User: Which surface of the CheW-like domain-containing protein from Bacteria does this nanobody cover?

Target: MVEETDTPEGNRETPEEEYATPDLRACTFSVGERVYSVDMEYLRGVAELTEVVPLPLSPAYVEGIAPLRGSAVPVVNLAVLKETPEEKAPERWLIVLEVEREFLGIAVNEMPDLSEDYKGEFIDVPEFFETYRVR

Starting nanobody: EVQLVESGGGLVQPGGSLTLSCAASGFTILFMDLAWYRQAPGKKRELVAGIEFDGRTNYMDSVKGRFTISRDNAKNSVYLQMNSLRAEDTAVYYCAATERFPDGREYWGQGTLVTVSS

The two are predicted to dock like this:
Amino acid sequence: MVEETDTPEGNRETPEEEYATPDLRACTFSVGERVYSVDMEYLRGVAELTEVVPLPLSPAYVEGIAPLRGSAVPVVNLAVLKETPEEKAPERWLIVLEVEREFLGIAVNEMPDLSEDYKGEFIDVPEFFETYRVR
Amino acid sequence: EVQLVESGGGLVQPGGSLTLSCAASGFTILFMDLAWYRQAPGKKRELVAGIEFDGRTNYMDSVKGRFTISRDNAKNSVYLQMNSLRAEDTAVYYCAATERFPDGREYWGQGTLVTVSS
Repeated sequence: MVEETDTPEGNRETPEEEYATPDLRACTFSVGERVYSVDMEYLRGVAELTEVVPLPLSPAYVEGIAPLRGSAVPVVNLAVLKETPEEKAPERWLIVLEVEREFLGIAVNEMPDLSEDYKGEFIDVPEFFETYRVR
Repeated sequence: EVQLVESGGGLVQPGGSLTLSCAASGFTILFMDLAWYRQAPGKKRELVAGIEFDGRTNYMDSVKGRFTISRDNAKNSVYLQMNSLRAEDTAVYYCAATERFPDGREYWGQGTLVTVSS
């Protein structure tokens, strides 16, 4: 946080690591006509979604597993999960979330963005993991 | 078609200034950590400055207070403002971008030469 400057009154503050920049805290994305956001704390990364290996007997909202350079990331179709119909775009992205060394991906048709504010429906990532984790 | 292209290098006198630019194409830098490295002849490549996707910066000790790294996500670019240049800053400067996931994929530019000489 850029406003934390605890110099001489009893703390060390390293201003070299803090600039007067926007305080980005959310990853914001669209699914269908709805906007969602997740806390950036749980964002591991965003990758192009090129291959999804179907996972037998999974819930309908699980598209399968994305193999990402030695990691296997379950892919959630939020449009199916939220009953907000959306056709899959030919080029898609995977928002990769991490909780306690487990990964879960949300497939999106458009590149997500970073923002200072939470926008649209906030997704509580730990609760989302507990509810929808695969295996 | 994925590229990082540096520009702005050149010959400058000690105490002078230069601004290096690095433009990315074929990918977005929005979710990437960015850095400038440099390599002088006969030396190993060293990290000069880094800027994380959230804007946090770090610098090697010898350039603190003289160099400033910045990013412009809308222009898909990263910059290095170099002030109070010294002969020891002479090197080829490289722009790098690192994916946060999957870990460790790096994109590198081909470098731009900075020569500080009287």

Reply: It covers several strands, nearby loops and helical Met40, a largely hydrophobic surface that also carries the target's Arg44 and Arg69. Numbering is sequential along each chain, without an antibody scheme. All structures and outcomes here are computed rather than measured.

User: Call the best design so far the template. Does binding get worse or better with the nanobody mutation Phe101→Asp?

Reply: Far worse, by prediction. In CDR3, Phe101 nestles among the target's Arg44, Leu68, Ser71, Val73, Val96 and Phe103. The mutant has no reliable modelled placement, plausibly because burying a charge in that greasy patch is costly.

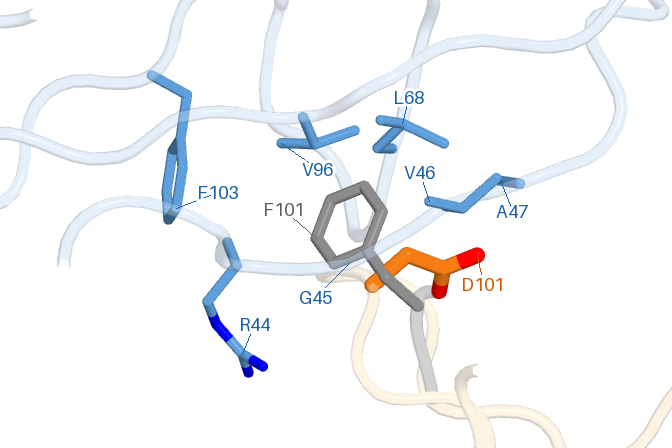
Phe101→Asp near Arg44, Leu68, Val96 and Phe103, with the old side chain gray, the new orange and target residues blue. In every panel, a dashed line is a polar contact in that particular model; a bond that most other predictions lack is treated as absent in the text.

User: Would Leu30→Met be preferred over the template?

Reply: Yes, it is predicted to bind better and becomes the template. In CDR1, Leu30 only grazes target residues Pro112, Asp113 and Leu114. Flexible methionine settles against Leu114, which may explain the gain, although the pose moves and binder Phe31 leaves target Leu43.

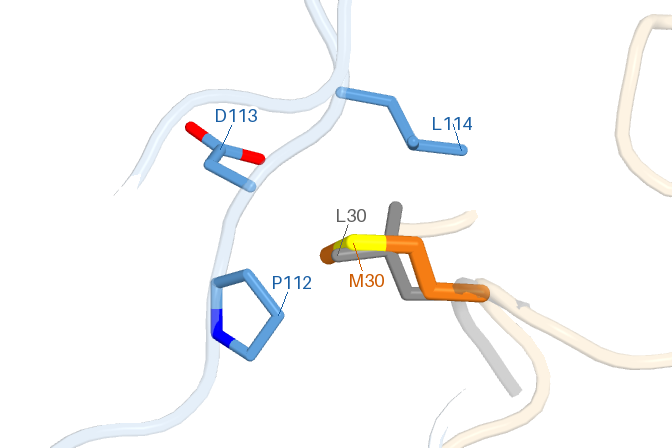
Leu30→Met beside the target's Pro112, Asp113 and Leu114.

User: Describe how the Arg100→Tyr mutant binds compared with the template.

Reply: More weakly, in the prediction. CDR3's Arg100 makes a backbone hydrogen bond with target Arg44, despite their like charges. Tyrosine rests against Arg44 instead, but the binder shifts and its Phe101 loses target Ser71 and Val73, a possible cause.

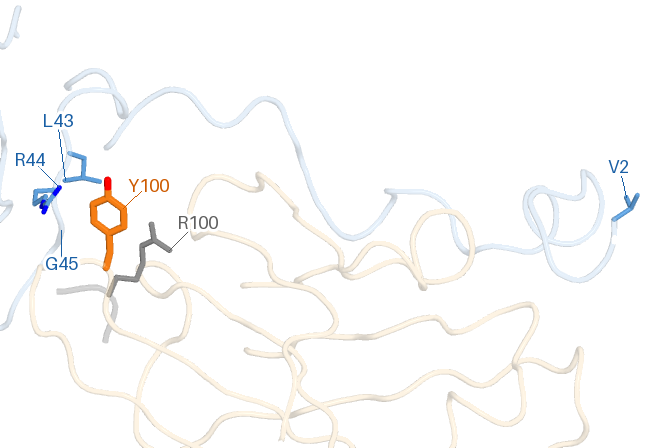
Arg100→Tyr beside the target's Leu43, Arg44 and Gly45.

User: Does Phe31→Met do anything to binding at all?

Reply: Yes, it weakens predicted binding. This CDR1 ring lies against target Val46, Met111, Pro112 and Leu114. Methionine keeps only Val46 and picks up Leu43 and Gly45, while binder Met30 reaches target Met111. A broad ring seems to cover this patch better.

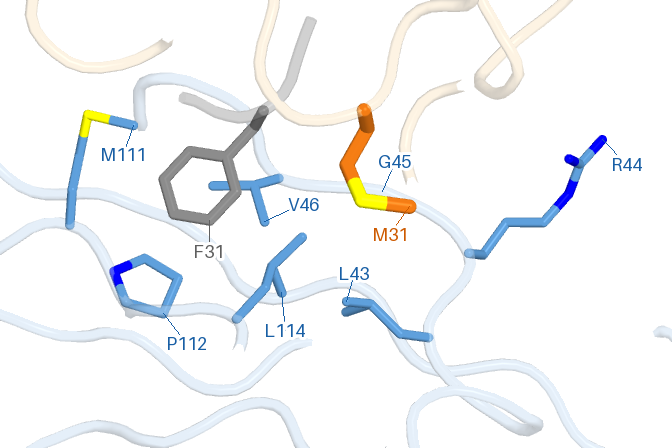
Phe31→Met among the target's Leu43, Val46, Met111, Pro112 and Leu114.

User: Does Pro102→Leu make this a better binder?

Reply: No, a worse one, as modelled. CDR3's proline sits against target Leu68 and Arg69, whereas leucine only brushes Arg69, and binder Phe101 loses target Ser71. Proline's rigidity may hold the loop in shape.

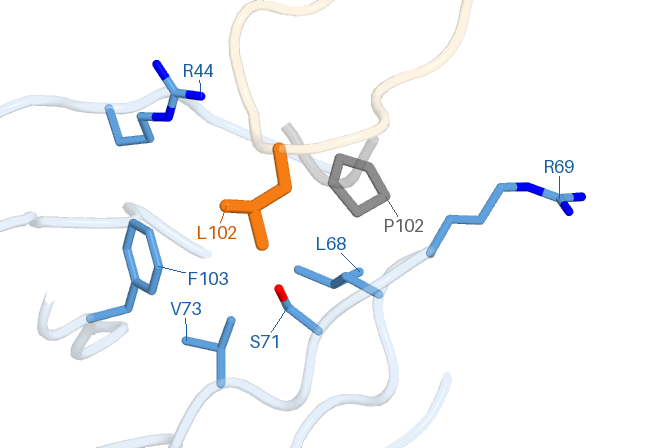
Pro102→Leu near the target's Leu68, Arg69 and Ser71.

User: Is binding worse or better with Tyr59→Gln and Arg100→Tyr together?

Reply: It is expected to be worse. Position 59 in CDR2 makes no lasting contact either way. Tyr100 leans on and hydrogen-bonds to target Arg44, but binder Phe101 loses target Val73, and binder Pro102 loses target Arg69. This echoes Arg100→Tyr alone, leaving glutamine's effect unclear.

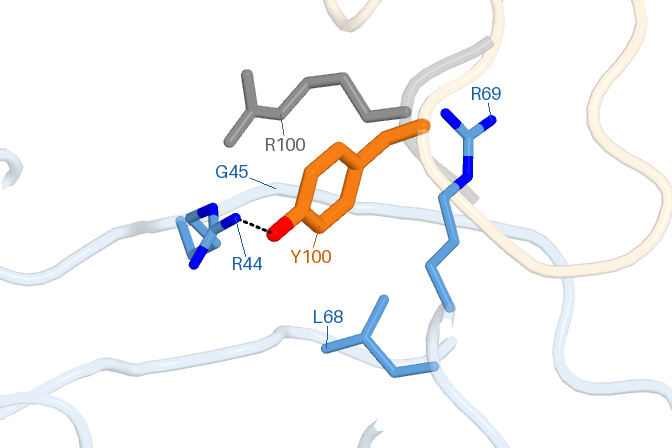
Arg100→Tyr near target Arg44 and Arg69, with the old binder laid onto the new pose.

User: Would Phe53→Met be preferred for engaging the target?

Reply: Yes, computed binding improves, and the mutation is kept. Both side chains at this CDR2 position meet target Met40 and Leu43. Methionine also reaches Leu114 in an adjusted pose, perhaps because it can bend between them.

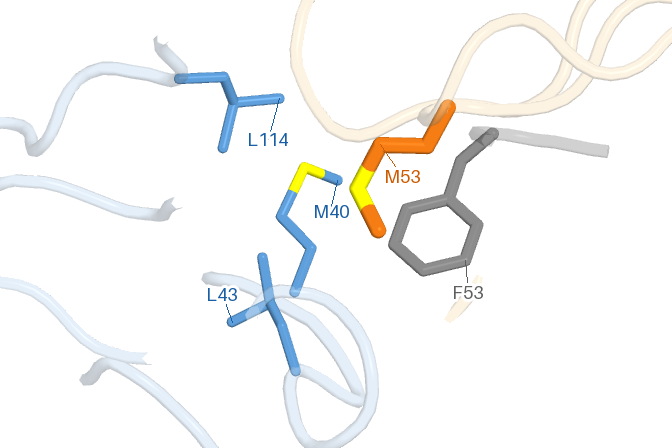
Phe53→Met with the target's Met40, Leu43 and Leu114.

User: How does Arg100→Glu with Arg105→Asp compare with the template?

Reply: It is predicted to bind more weakly. In CDR3, Glu100 forms a salt bridge with target Arg44, and Asp105 removes a like charge near target Arg69. Yet binder Asp103 loses its salt bridge to Arg69, and binder Met53 loses target Leu114. Those losses may outweigh the improved charge matching.

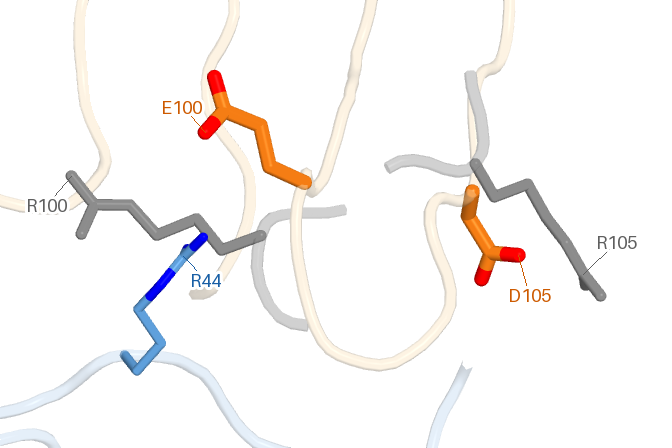
Arg100→Glu and Arg105→Asp with target Arg44, the old binder overlaid on the new pose.

User: Does Thr57→Phe affect binding at all?

Reply: Yes, it strengthens predicted binding and joins the template. CDR2's threonine skims target Glu18 and Tyr19, and phenylalanine finds no consistent partner here, so the contacts don't explain the gain.

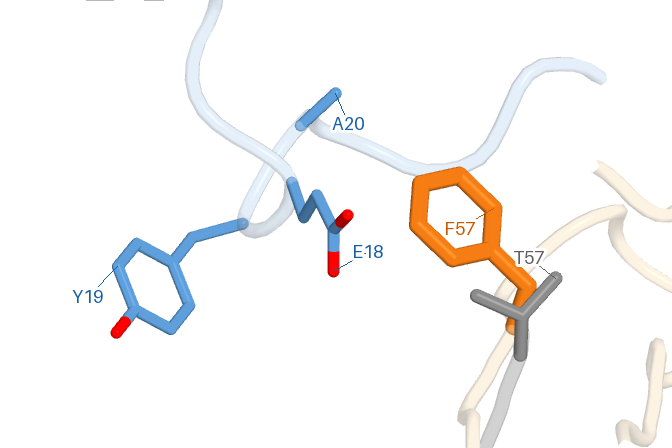
Thr57→Phe near the target's Glu18, Tyr19 and Ala20.

User: Do Phe101→Leu and Asp103→Gly make it a better binder?

Reply: Yes, by prediction, and both are carried forward. Leucine keeps target Arg44, Leu68 and Val96, adds Arg69, and gives up Ser71, Val73 and Phe103. Glycine forfeits the Arg69 salt bridge, while binder Pro102 moves from target Leu68 and Arg69 onto target Phe103. The loop may fit better, but neither mutation can be credited alone.

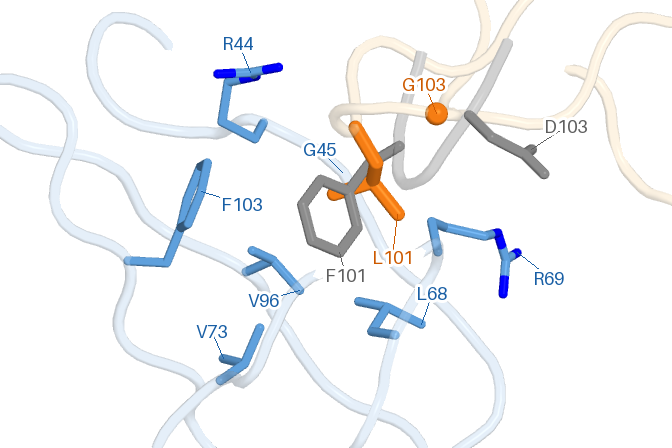
Phe101→Leu and Asp103→Gly near the target's Arg44, Leu68, Arg69, Val96 and Phe103.

User: Does binding get worse or better with Asp54→Ile?

Reply: Much worse, as computed. CDR2's Asp54 touches target Met40 and shares a backbone-to-backbone hydrogen bond with target Leu24. Isoleucine keeps Met40 but loses that bond. New hydrogen bonds from binder Arg100 to the target backbone at Leu43 and Arg44 apparently cannot compensate.

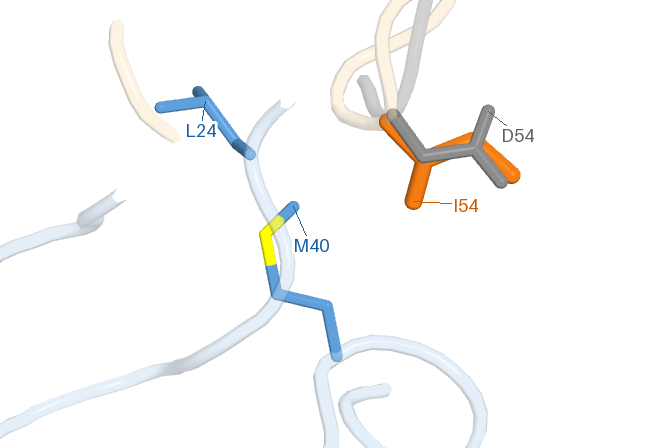
Asp54→Ile beside the target's Leu24 and Met40.

User: Would Asp54→Lys be preferred over the template?

Reply: No, the template is predicted to bind better. Lysine also keeps Met40 and loses the Leu24 bond. Binder Leu101 leaves target Leu68, though binder Arg100 gains a bond to target Arg44's backbone. Both replacements suggest that aspartate helps position the backbone for Leu24.

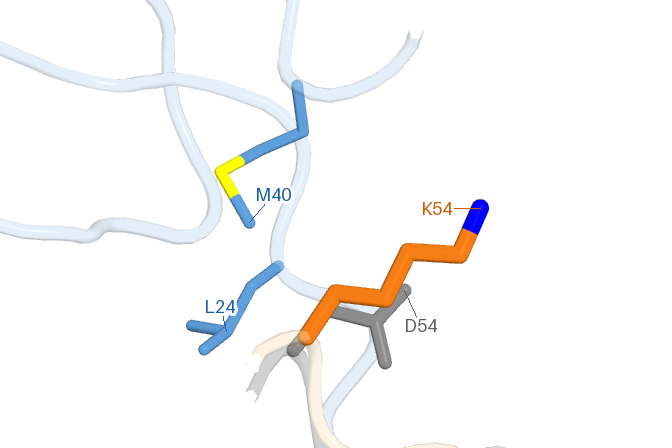
Asp54→Lys near target Leu24 and Met40, with the old binder superimposed on the new pose.

User: Describe how Leu101→Val compares with the template.

Reply: Its modelled binding is weaker. Valine retains target Val96 but trades Arg44, Leu68 and Arg69 for Gly45, Val46 and Ala47. The binder's Met53, Asp54 and Glu99 lose their respective links to target Met40, Leu24 and Arg69. Despite gains elsewhere, valine may be too short to preserve the pose.

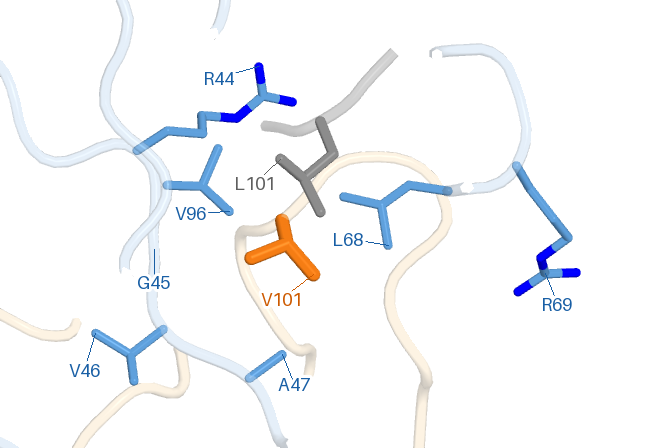
Leu101→Val among the target's Arg44, Val46, Leu68 and Val96.

User: Does Pro102→Arg with Gly104→Trp do anything to binding?

Reply: Yes, it greatly weakens predicted binding. Proline's contact with target Phe103 disappears, and arginine merely skirts target Leu68 through Ser71. Also in CDR3, Gly104 lightly touches target Arg69, while tryptophan holds no stable contact. Either mutation could be responsible.

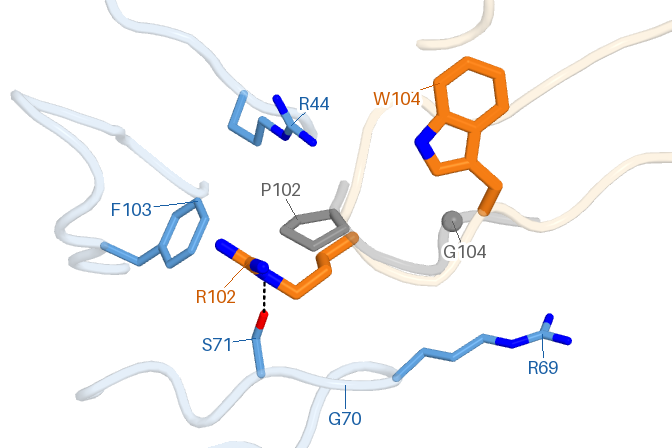
Pro102→Arg and Gly104→Trp near the target's Arg69, Ser71 and Phe103.

User: Does Pro102→Ser make a better binder?

Reply: No, a worse one is predicted. Serine scarcely reaches target Arg69 and Phe103. Binder Leu101 swaps target Val96 for Phe103 and takes over from binder Arg100 in backbone bonding to target Arg44. Again, proline appears to organize the loop.

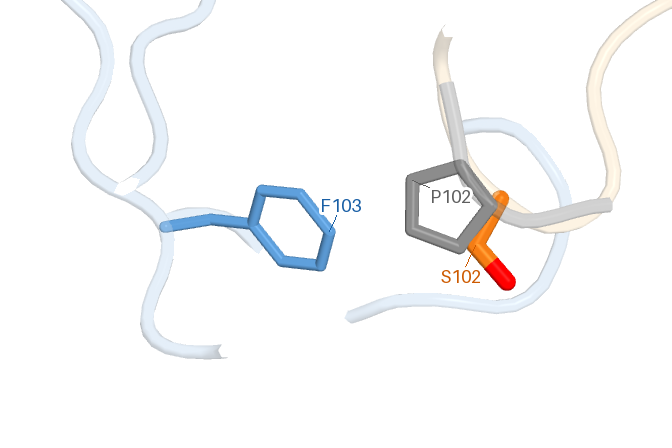
Pro102→Ser near target Phe103, with the old binder laid onto the new pose.

User: Which design ranks best overall?

Reply: The one combining Leu30→Met, Phe53→Met, Thr57→Phe, Phe101→Leu and Asp103→Gly. It is predicted to bind far better than the start, with a confidently modelled interface in which Phe57 does rest against target Glu17.

Its sequence: EVQLVESGGGLVQPGGSLTLSCAASGFTIMFMDLAWYRQAPGKKRELVAGIEMDGRFNYMDSVKGRFTISRDNAKNSVYLQMNSLRAEDTAVYYCAATERLPGGREYWGQGTLVTVSS

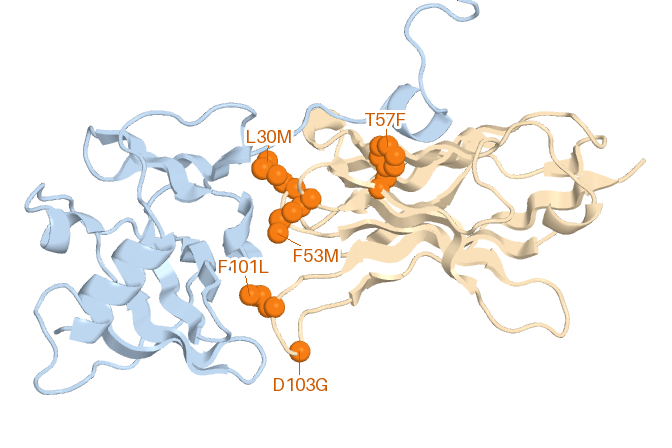
The final complex, with the target pale blue, the binder pale orange and changed side chains as orange spheres.

User: What does this target want from a binder?

Reply: The predictions favor well-fitted hydrophobic side chains on all three loops. In CDR1, that means flexible Met30 and aromatic Phe31 around target Leu114. In CDR2, it means Met53 against target Met40 and Leu43, plus Phe57, with Asp54 keeping the backbone bond to target Leu24. In CDR3, they favor Leu101, paired with Gly103, against target Leu68 and Val96, and rigid Pro102 on target Phe103. Binder Glu99 and Arg100 engage target Arg69 and Arg44, respectively.

They disfavor aspartate or a short valine at binder position 101, the tested replacements of Phe31, Asp54, Arg100 and Pro102, and making Arg100 and Arg105 both acidic, however well that seems to match the target's charges.